User: My target is a DUF2442 domain-containing protein from Verrucomicrobiota, and my binder is a nanobody. Which surface of the target does the binder cover, and how does it hold on?
Target sequence: MRSHLKALRHNGDFRIVFSYADGLVAELDFGQYVGMEQGPVVEALQDEQFFDQAFVDHGALTWPSGYDVCPDVLRFWCEQGRVCSHEETDAYFLHALPRAEPAGK
Starting nanobody, the first parent sequence: QVQLQESGGGLVQAGGSLRLSCAASGTSFSVNIMGWYRQAPGKERELVAGITRAGLTKYADSVKSRFTISRDNAKNTVYLQMNSLKPEDTAVYYCAAFFIFHSSGFYWGQGTQVTVSS

Predicted structure:
């Protein structure tokens, strides 16, 4: 599972270092991201003390509130070396939509 | 719990048109990408069309110019206008939704049958 997050380490100032089993390591800055999102669950992330409580749950970046980031999305950002905008992320995954899937699986 | 409900399938003669709809429910979050796949008997489920929140679209080559995908973000609803239908378009059409955050993942509807007779 290439997108299965192995570990994370907080570096303060809304930065997290992510590590994957295949050797990918990336530091991402979530400072702009936490300011872009709406709703009480996401707005809690603006508190750095709460933000720093993120952990890995079943390979996903997760906060104690239950908020998570899709593992494939986080992997994409780590490969780009930055947290991408909603538009960039949506366009990437639109393009990456599978052309075909096996029947009945 | 996110749920997708398709409607609008049916039987139509070749050259005719159908409009499919699919509403996402069970979430207050807008769906990042919505789309349609189809599966004919004995074949793999294939992408038909996808659309982002901002309206960027992707189509399978086999349906370009004949099918149009659109969405209503306020209703979390995606549409597929299918014109100039051919017998080869006969399939079960599945709504698909992709969420990036909070209940993230790829979700499927139960499908709606489209049958195009010659």
């Amino acid at each position: 599972m290439r997108s299965h997050l192995k570990a994370l380490r907080h570096n303060g100032d809304f930065r997290i270092v992510f590590s994957y089993a295949d050797g990918l390591v990336a530091e991402l800055d979530f400072g702009q991201y936490v300011g872009m999102e709406q709703g009480p669950v996401v707005e809690a992330l603006q508190d750095e003390q709460f933000f720093d409580q993120a952990f890995v749950d079943h390979g996903a970046l997760t906060w104690p509130s239950g908020y998570d980031v899709c593992p494939d999305v986080l992997r994409f950002w780590c490969e780009q070396g930055r947290v991408c905008s909603h538009e960039e992320t949506d366009a990437y995954f639109l393009h990456a939509l599978p052309r075909a899937e096996p029947a009945g699986k | 719990q996110v749920q997708l409900q398709e409607s609008g399938g049916g039987l139509v003669q070749a050259g005719g048109s159908l409009r499919l709809s699919c509403a996402a429910s069970g979430t207050s979050f807008s769906v990042n990408i919505m789309g349609w796949y189809r599966q004919a008997p004995g074949k793999e489920r294939e992408l038909v069309a996808g659309i982002t929140r901002a309206g960027l679209t992707k189509y399978a080559d086999s349906v370009k110019s004949r099918f149009t995908i659109s969405r209503d973000n306020a209703k979390n609803t995606v549409y597929l206008q299918m014109n100039s239908l051919k017998p080869e378009d006969t399939a079960v059409y599945y709504c698909a939704a992709f969420f990036i955050f909070h209940s993230s993942g790829f979700y499927w509807g139960q499908g709606t049958q489209v049958t195009v007779s010659s």

Model: It covers a groove-like patch built from three parts of the target: a helix running through Asp90, Phe93 and Leu94, the tail that follows it from Leu97 to Glu101, and a strand and loop around Tyr67, Asp68 and Cys70. Numbering is sequential along each chain. The reported structures and binding changes are a computational model's predictions, not observations.

In the starting pose, CDR3 does much of the work. The binder's Phe101 sits among the target's Tyr33, Tyr67, Val69 and Trp77, while Ile100 and His102 pair backbone to backbone with Cys70 and Asp68. CDR1 and CDR2 lie along the helix, with Asn32 hydrogen-bonded to Asp90 and Leu56 against Ala91 and Leu94. Framework residues Tyr37, Arg45 and Leu47 hold the tail.

User: Start with CDR3. In terms of binding, is the p.Ser104His variant predicted to be an improvement or a regression over the parent sequence?

Model: Neither; it is predicted to perform on par, so the parent sequence stays. Ser104 is a small side chain resting on the target's Cys70. Histidine keeps that contact, adds Pro71 and hydrogen-bonds to Asp68, which suits a polar ring beside an acid. Elsewhere, the binder's Phe98 loses its contact with Cys70, which may offset the gain.

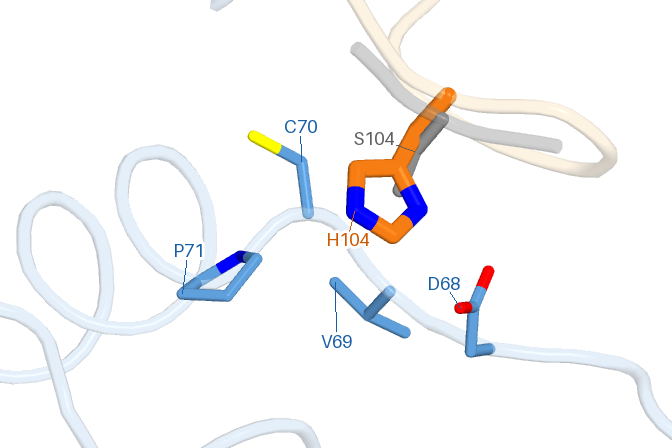
p.Ser104His, with the old side chain in gray, the new one in orange and the target's Asp68, Val69, Cys70 and Pro71 in blue. Here and below, any dashes link polar atoms that lie close in one sampled model; the text goes by what most predictions agree on, which may be fewer bonds.

User: Now a triple substitution in CDR2. Is predicted binding lost with p.Thr52Ile/p.Arg53Ser/p.Thr57Leu?

Model: Yes, predicted binding declines, and the parent sequence is kept. The contacts explain little. Residue 52 touches the target's Asp90 and Leu94 as threonine and as isoleucine, and residue 57 only grazes Leu94 either way. Arg53 sits loosely near His86 and Asp90, and serine keeps only a light touch on Asp90. Losing a positive charge near that acid may matter, but the three substitutions come together, so none can be blamed alone.

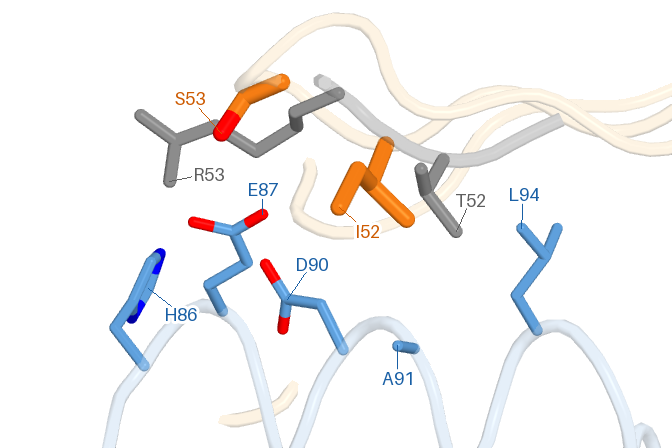
p.Thr52Ile/p.Arg53Ser near the target's His86, Glu87, Asp90, Ala91 and Leu94.

User: If you tried p.Leu56Val in CDR2, what outcome for binding would you anticipate?

Model: A decline, according to the predictions; the parent sequence stands. Leu56 lies against the target's Ala91 and Leu94, a greasy stretch of the helix. Valine is still hydrophobic but shorter, and it keeps only Leu94. The framework's grip on the tail also loosens, as Arg45 loses its backbone pairing with Glu101 and Leu47 its contact with Arg99. The likely reason is that valine is too small to fill the space leucine occupies.

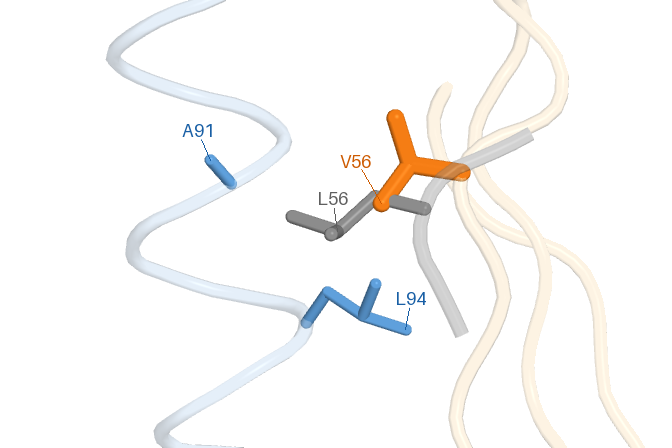
p.Leu56Val beside the target's Ala91 and Leu94.

User: Suppose p.Ser103Ala were present in CDR3. Would this binder be expected to become a poorer binder of the target?

Model: No, about as good as before in the model, so nothing is carried forward. Ser103 makes only light contact with the target's Asp68. Alanine's backbone hydrogen-bonds to Asp68, a bond that does not depend on the side chain. Neighbors shift both ways: Ile100 gains Trp77, while Phe101 loses it and His102 lets go of Tyr67. The serine hydroxyl is probably not important here.

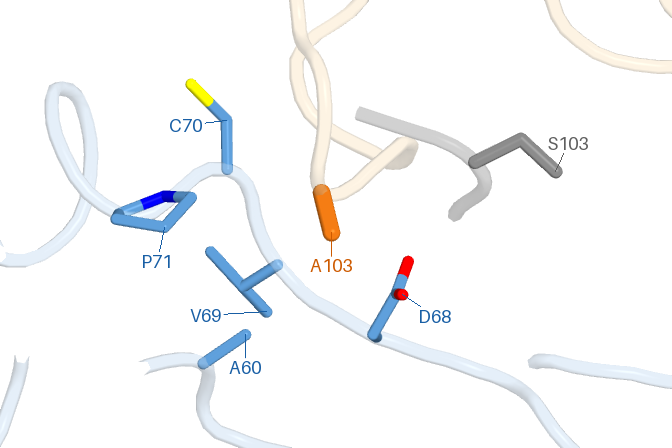
p.Ser103Ala, with the old binder laid onto the new pose, near the target's Ala60, Asp68, Val69, Cys70 and Pro71.

User: Next to it is a buried position. In terms of binding, is the p.Ile100Val variant predicted to be an improvement or a regression over the parent sequence?

Model: Neither; the prediction puts it level with the parent sequence, which remains in place. Ile100 pairs through its backbone with the target's Cys70 and rests on Val73 and Thr89. Valine, one carbon smaller, keeps Val73 but loses Thr89 and the backbone pairing. Framework contacts with Arg99 and Glu101 also go, while Ile33 gains Leu97 and Phe106 gains Pro98. On contacts alone one might expect a loss, so they do not fully explain the tie.

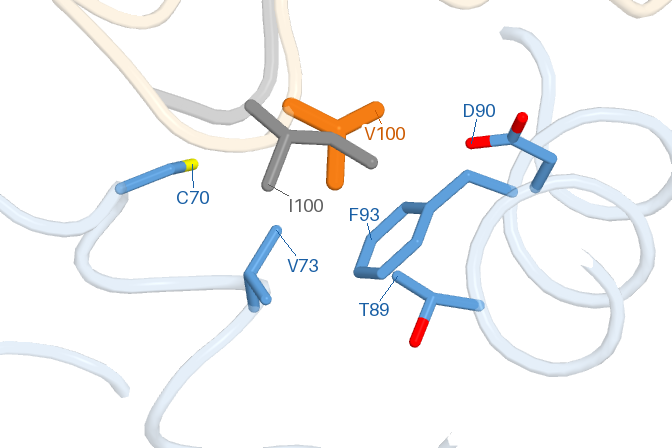
p.Ile100Val near the target's Cys70, Val73, Thr89, Asp90 and Phe93.

User: Back in CDR2, is predicted binding lost with p.Thr52Asp?

Model: Yes, predicted binding declines, and the parent sequence is retained. Thr52 is a small, neutral residue against the target's Asp90 and Leu94. Aspartate touches the same two residues but puts a negative charge beside the negative Asp90, and repulsion is the likely reason for the drop. Ile33 also loses its contact with Asp90.

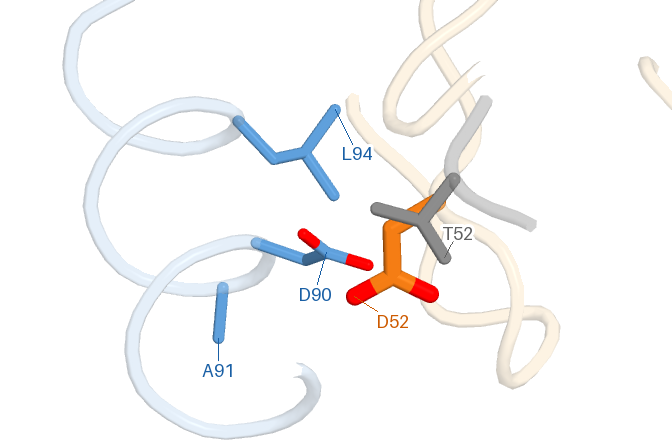
p.Thr52Asp facing the target's Asp90, Ala91 and Leu94.

User: If you tried p.Asn32Ser/p.Ile33Leu/p.Ile51Pro, spanning CDR1 and CDR2, what outcome for binding would you anticipate?

Model: A large decline, by prediction, so the parent sequence is unchanged. Before the change, Asn32 hydrogen-bonds to the target's Asp90, Ile33 nestles against Asp90, Phe93 and Leu94, and Ile51 just reaches Leu94. Afterwards the model offers no placement it trusts, so there are no new contacts to compare. Proline is rigid and could disturb the CDR2 backbone, but with three substitutions at once the cause stays open.

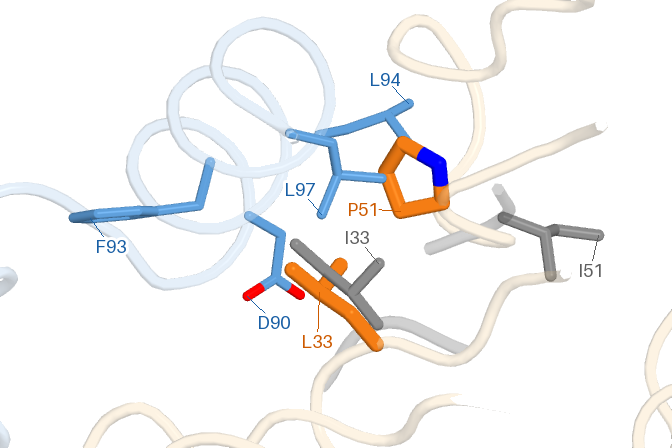
p.Ile33Leu/p.Ile51Pro, laid onto the earlier design's pose, near the target's Asp90, Phe93, Leu94 and Leu97.

User: Returning to CDR3, suppose p.Ile100Leu were present. Would this binder be expected to become a poorer binder of the target?

Model: No, a much better one, according to the predictions, and it becomes the new parent sequence. Leucine and isoleucine have the same size and greasiness but branch differently. Leu100 keeps the backbone pairing with the target's Cys70 and the contact with Val73, and it meets Phe93 where isoleucine met Thr89. Phe101 next door also gains Val73. Leucine's shape probably fits this hydrophobic pocket better.

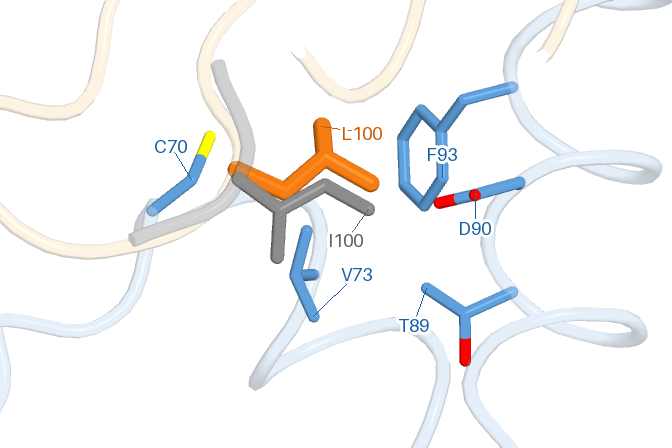
p.Ile100Leu near the target's Cys70, Val73, Thr89, Asp90 and Phe93.

User: With Leu100 in place, take position 104 again. In terms of binding, is the p.Ser104His variant predicted to be an improvement or a regression over the parent sequence?

Model: An improvement, by prediction, and it is carried forward. In this parent sequence, Ser104 already hydrogen-bonds to the target's Asp68 through both backbone and side chain, and it touches Cys70. His104 keeps all of that and spreads over Asp68 and Pro71 too, while Phe29 in CDR1 gains Tyr67. The larger polar ring probably covers more surface without giving up the bonds to the acid. The same substitution is level in the original background, so its value seems to depend on its surroundings.

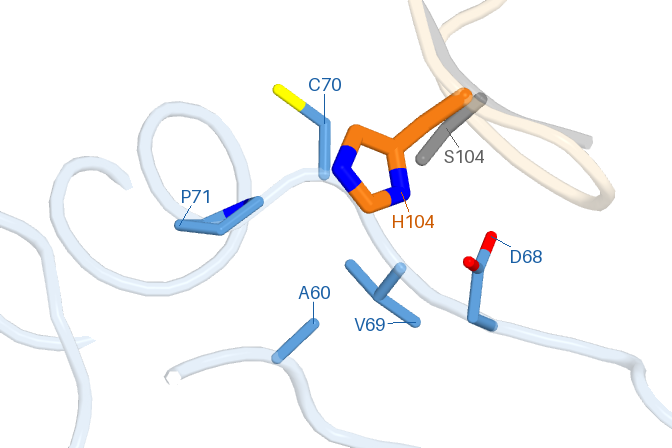
p.Ser104His in the Leu100 background, near the target's Ala60, Asp68, Val69, Cys70 and Pro71.

User: Is predicted binding lost with p.Lys58Arg, at the edge of CDR2?

Model: No, it's preserved in the model, at about the same level, and the parent sequence stays. Lys58 lies on the target's Leu94 and hydrogen-bonds to the backbone of His95. Arginine reaches further, touching Leu94, His95 and Leu97 and hydrogen-bonding to the backbone of all three. It also comes close to the target's Arg99, and that meeting of positive charges may cancel the benefit.

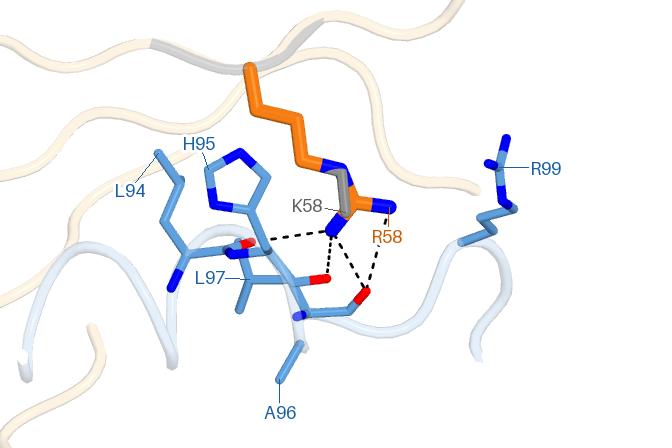
p.Lys58Arg near the target's Leu94, His95, Ala96, Leu97 and Arg99.

User: If you tried p.His104Pro, what outcome for binding would you anticipate?

Model: A large decline, according to the predictions; His104 is kept. Histidine hydrogen-bonds to the target's Asp68 through backbone and side chain, and it covers Asp68, Cys70 and Pro71. Proline retains only Cys70, and Phe29 loses Val41, Val42 and Tyr67. The likely reason is that proline has no polar side chain to offer the acid.

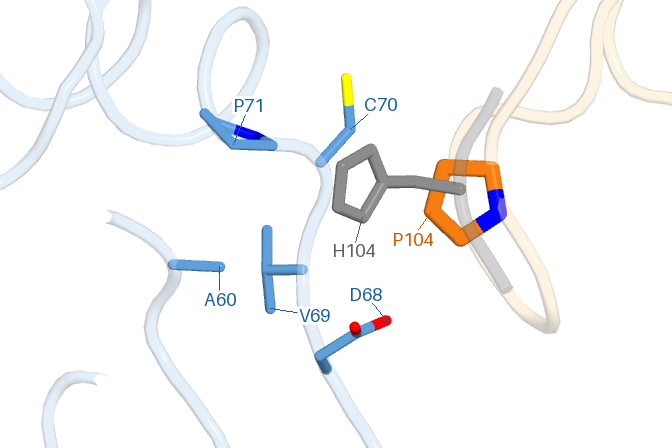
p.His104Pro near the target's Ala60, Asp68, Val69, Cys70 and Pro71.

User: Suppose p.Phe98Trp were present, at the start of the CDR3 contacts. Would this binder be expected to become a poorer binder of the target?

Model: No, about as good as before by prediction, so the parent sequence does not change. Phe98 stacks against the target's Phe93. Tryptophan, a larger aromatic, keeps that contact and adds Leu97. Both rings suit this greasy spot, and the extra reach seems to bring little by itself.

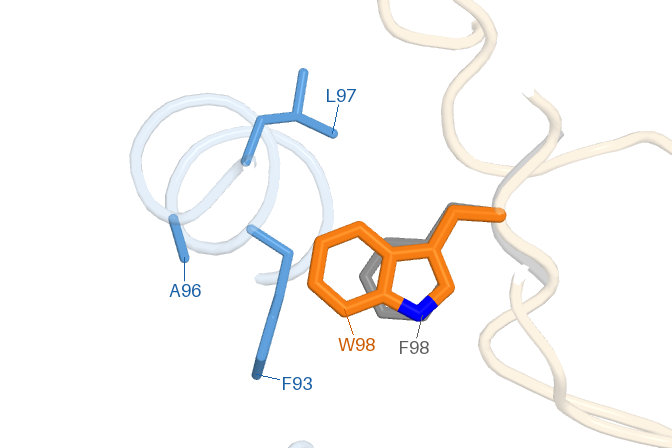
p.Phe98Trp near the target's Phe93, Ala96 and Leu97.

User: In CDR2, in terms of binding, is the p.Gly50Asp variant predicted to be an improvement or a regression over the parent sequence?

Model: A regression, in the model's estimate, and Gly50 stays. Glycine has no side chain and only brushes the target's Leu94 and Leu97. Aspartate presses on Leu94, but the neighboring framework loses ground: Tyr37 its hydrogen bond to the backbone of Pro98, Arg45 its backbone pairing with Glu101, and Leu47 its contact with Leu97. A polar side chain probably crowds this tight, greasy spot.

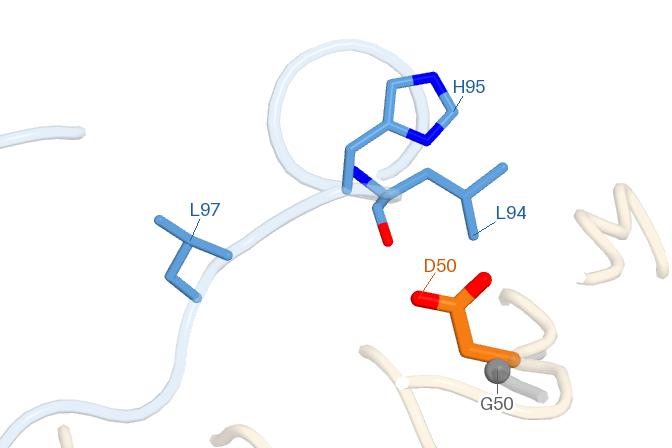
p.Gly50Asp near the target's Leu94, His95 and Leu97.

User: Is predicted binding lost with p.Thr57Val, also in CDR2?

Model: No, it's preserved, at roughly the parent sequence's predicted level, and the parent sequence carries on. Threonine and valine are similar in size, and each only skims the target's Leu94. Swapping a hydroxyl for a methyl probably matters little at such a marginal contact.

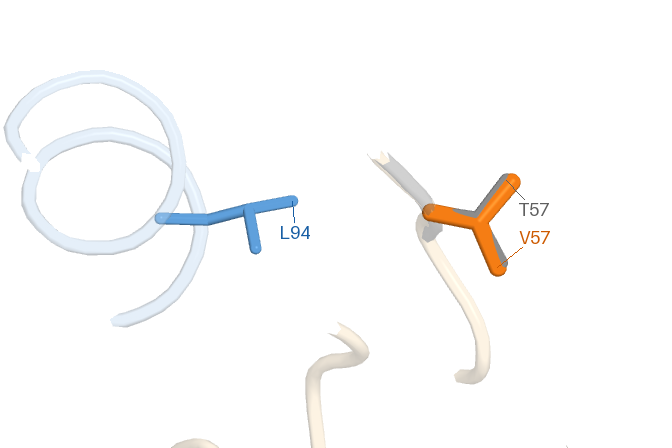
p.Thr57Val beside the target's Leu94.

User: If you tried p.Gly50Asn, what outcome for binding would you anticipate?

Model: A decline, by prediction, so glycine remains. Asparagine is uncharged, yet the same three framework contacts disappear as with aspartate: those to Pro98, Glu101 and Leu97. Phe98 gains Leu97 and Trp108 gains Pro102, without making up the difference. Since both variants fall, the added bulk or polarity looks a likelier cause than charge alone.

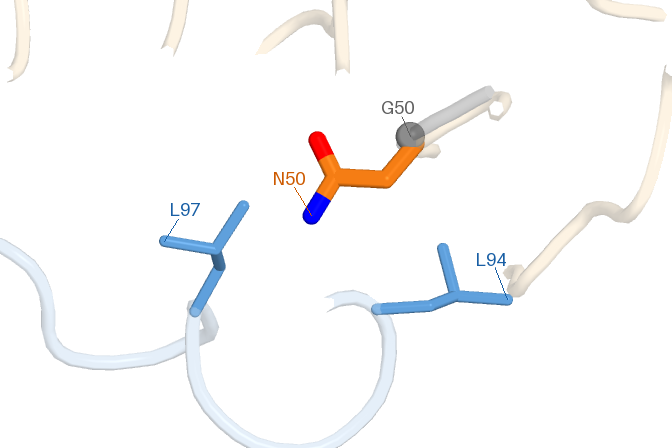
p.Gly50Asn near the target's Leu94 and Leu97.

User: Suppose p.Phe101Leu were present in CDR3. Would this binder be expected to become a poorer binder of the target?

Model: Yes, a much poorer one, according to the predictions, and Phe101 is kept. Phenylalanine fills a pocket lined by the target's Tyr33, Tyr67, Val69, Val73 and Trp77. Leucine holds only Tyr33 and Trp77, and the CDR1 residues Phe29 and Ile33 lose contacts too. Leucine is hydrophobic but smaller and not aromatic, so it probably leaves the pocket underfilled.

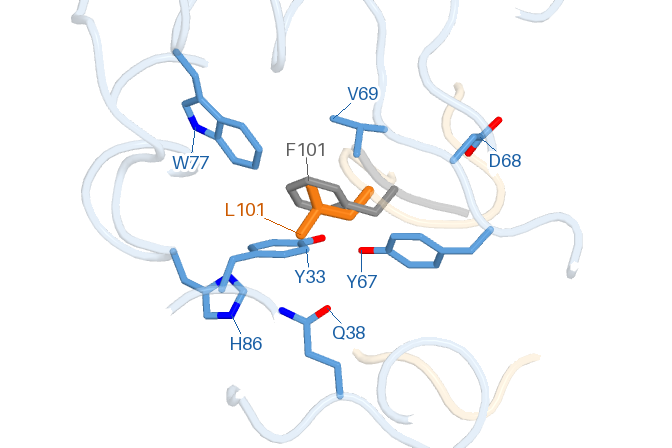
p.Phe101Leu near the target's Tyr33, Gln38, Tyr67, Asp68, Val69, Trp77 and His86.

User: In terms of binding, is the p.Lys58Arg/p.Phe98Trp/p.His102Gly variant predicted to be an improvement or a regression over the parent sequence?

Model: An improvement, by prediction, and it becomes the parent sequence. Arg58 again hydrogen-bonds to the backbone of the target's Leu94, His95 and Leu97, close to Arg99, and Trp98 again covers Phe93 and Leu97. His102 gives up its contact with Tyr67 and its side-chain hydrogen bond to the backbone of Gly66, while Gly102 keeps the backbone pairing with Asp68. The first two substitutions are each level alone, so the gain may come from glycine or from the combination. The contacts do not settle which.

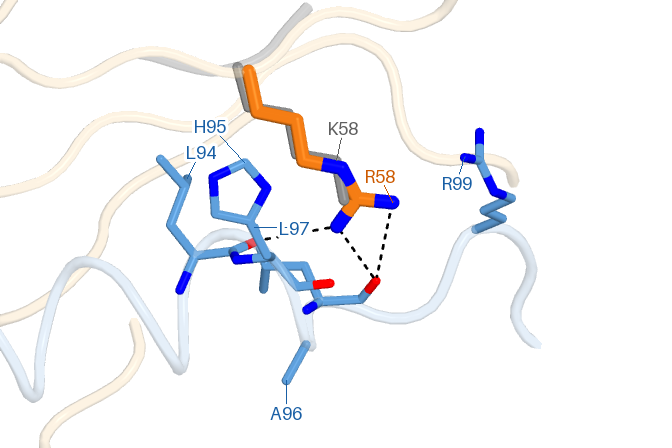
p.Lys58Arg, from the triple substitution, near the target's Leu94, His95, Ala96, Leu97 and Arg99.

User: Which sequence is the overall best, and what does this target want from a binder?

Model: The last variant is the best, predicted to bind far better than the start. It carries p.Lys58Arg/p.Phe98Trp/p.Ile100Leu/p.His102Gly/p.Ser104His.
Final sequence: QVQLQESGGGLVQAGGSLRLSCAASGTSFSVNIMGWYRQAPGKERELVAGITRAGLTRYADSVKSRFTISRDNAKNTVYLQMNSLKPEDTAVYYCAAWFLFGSHGFYWGQGTQVTVSS

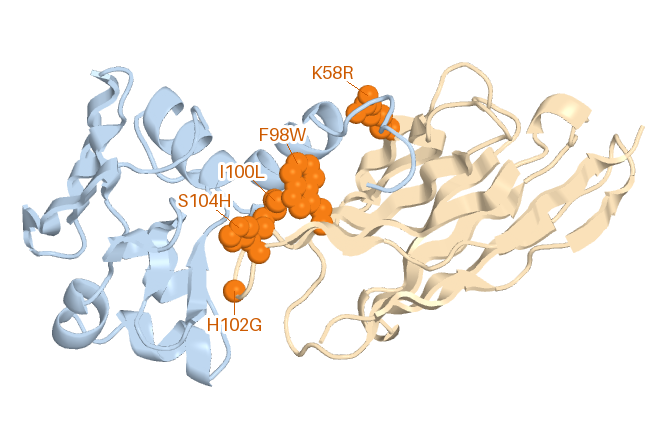
The whole final complex, with the target in pale blue, the binder in pale orange and the side chains that differ from the start as orange spheres.

The predictions favor a greasy CDR3 core. Position 101 wants a full aromatic ring for the pocket around Tyr67 and Trp77, and position 100 wants leucine, with isoleucine and valine level with each other behind it. Position 98 accepts phenylalanine or tryptophan against Phe93. Position 104 favors a polar side chain that can bond to Asp68; histidine helps once Leu100 is present, and proline is best avoided.

Along the helix, the predictions favor leucine at 56 and a neutral residue at 52, away from negative charge near Asp90. Position 50 should stay glycine, since both larger polar residues tried there weaken predicted binding. Positions 57 and 103 tolerate the small changes tried singly. Arginine at 58 is acceptable, though it sits near Arg99. Glycine at 102 is promising but untested alone, and the separate roles of Asn32, Ile33, Ile51 and Arg53 remain unresolved.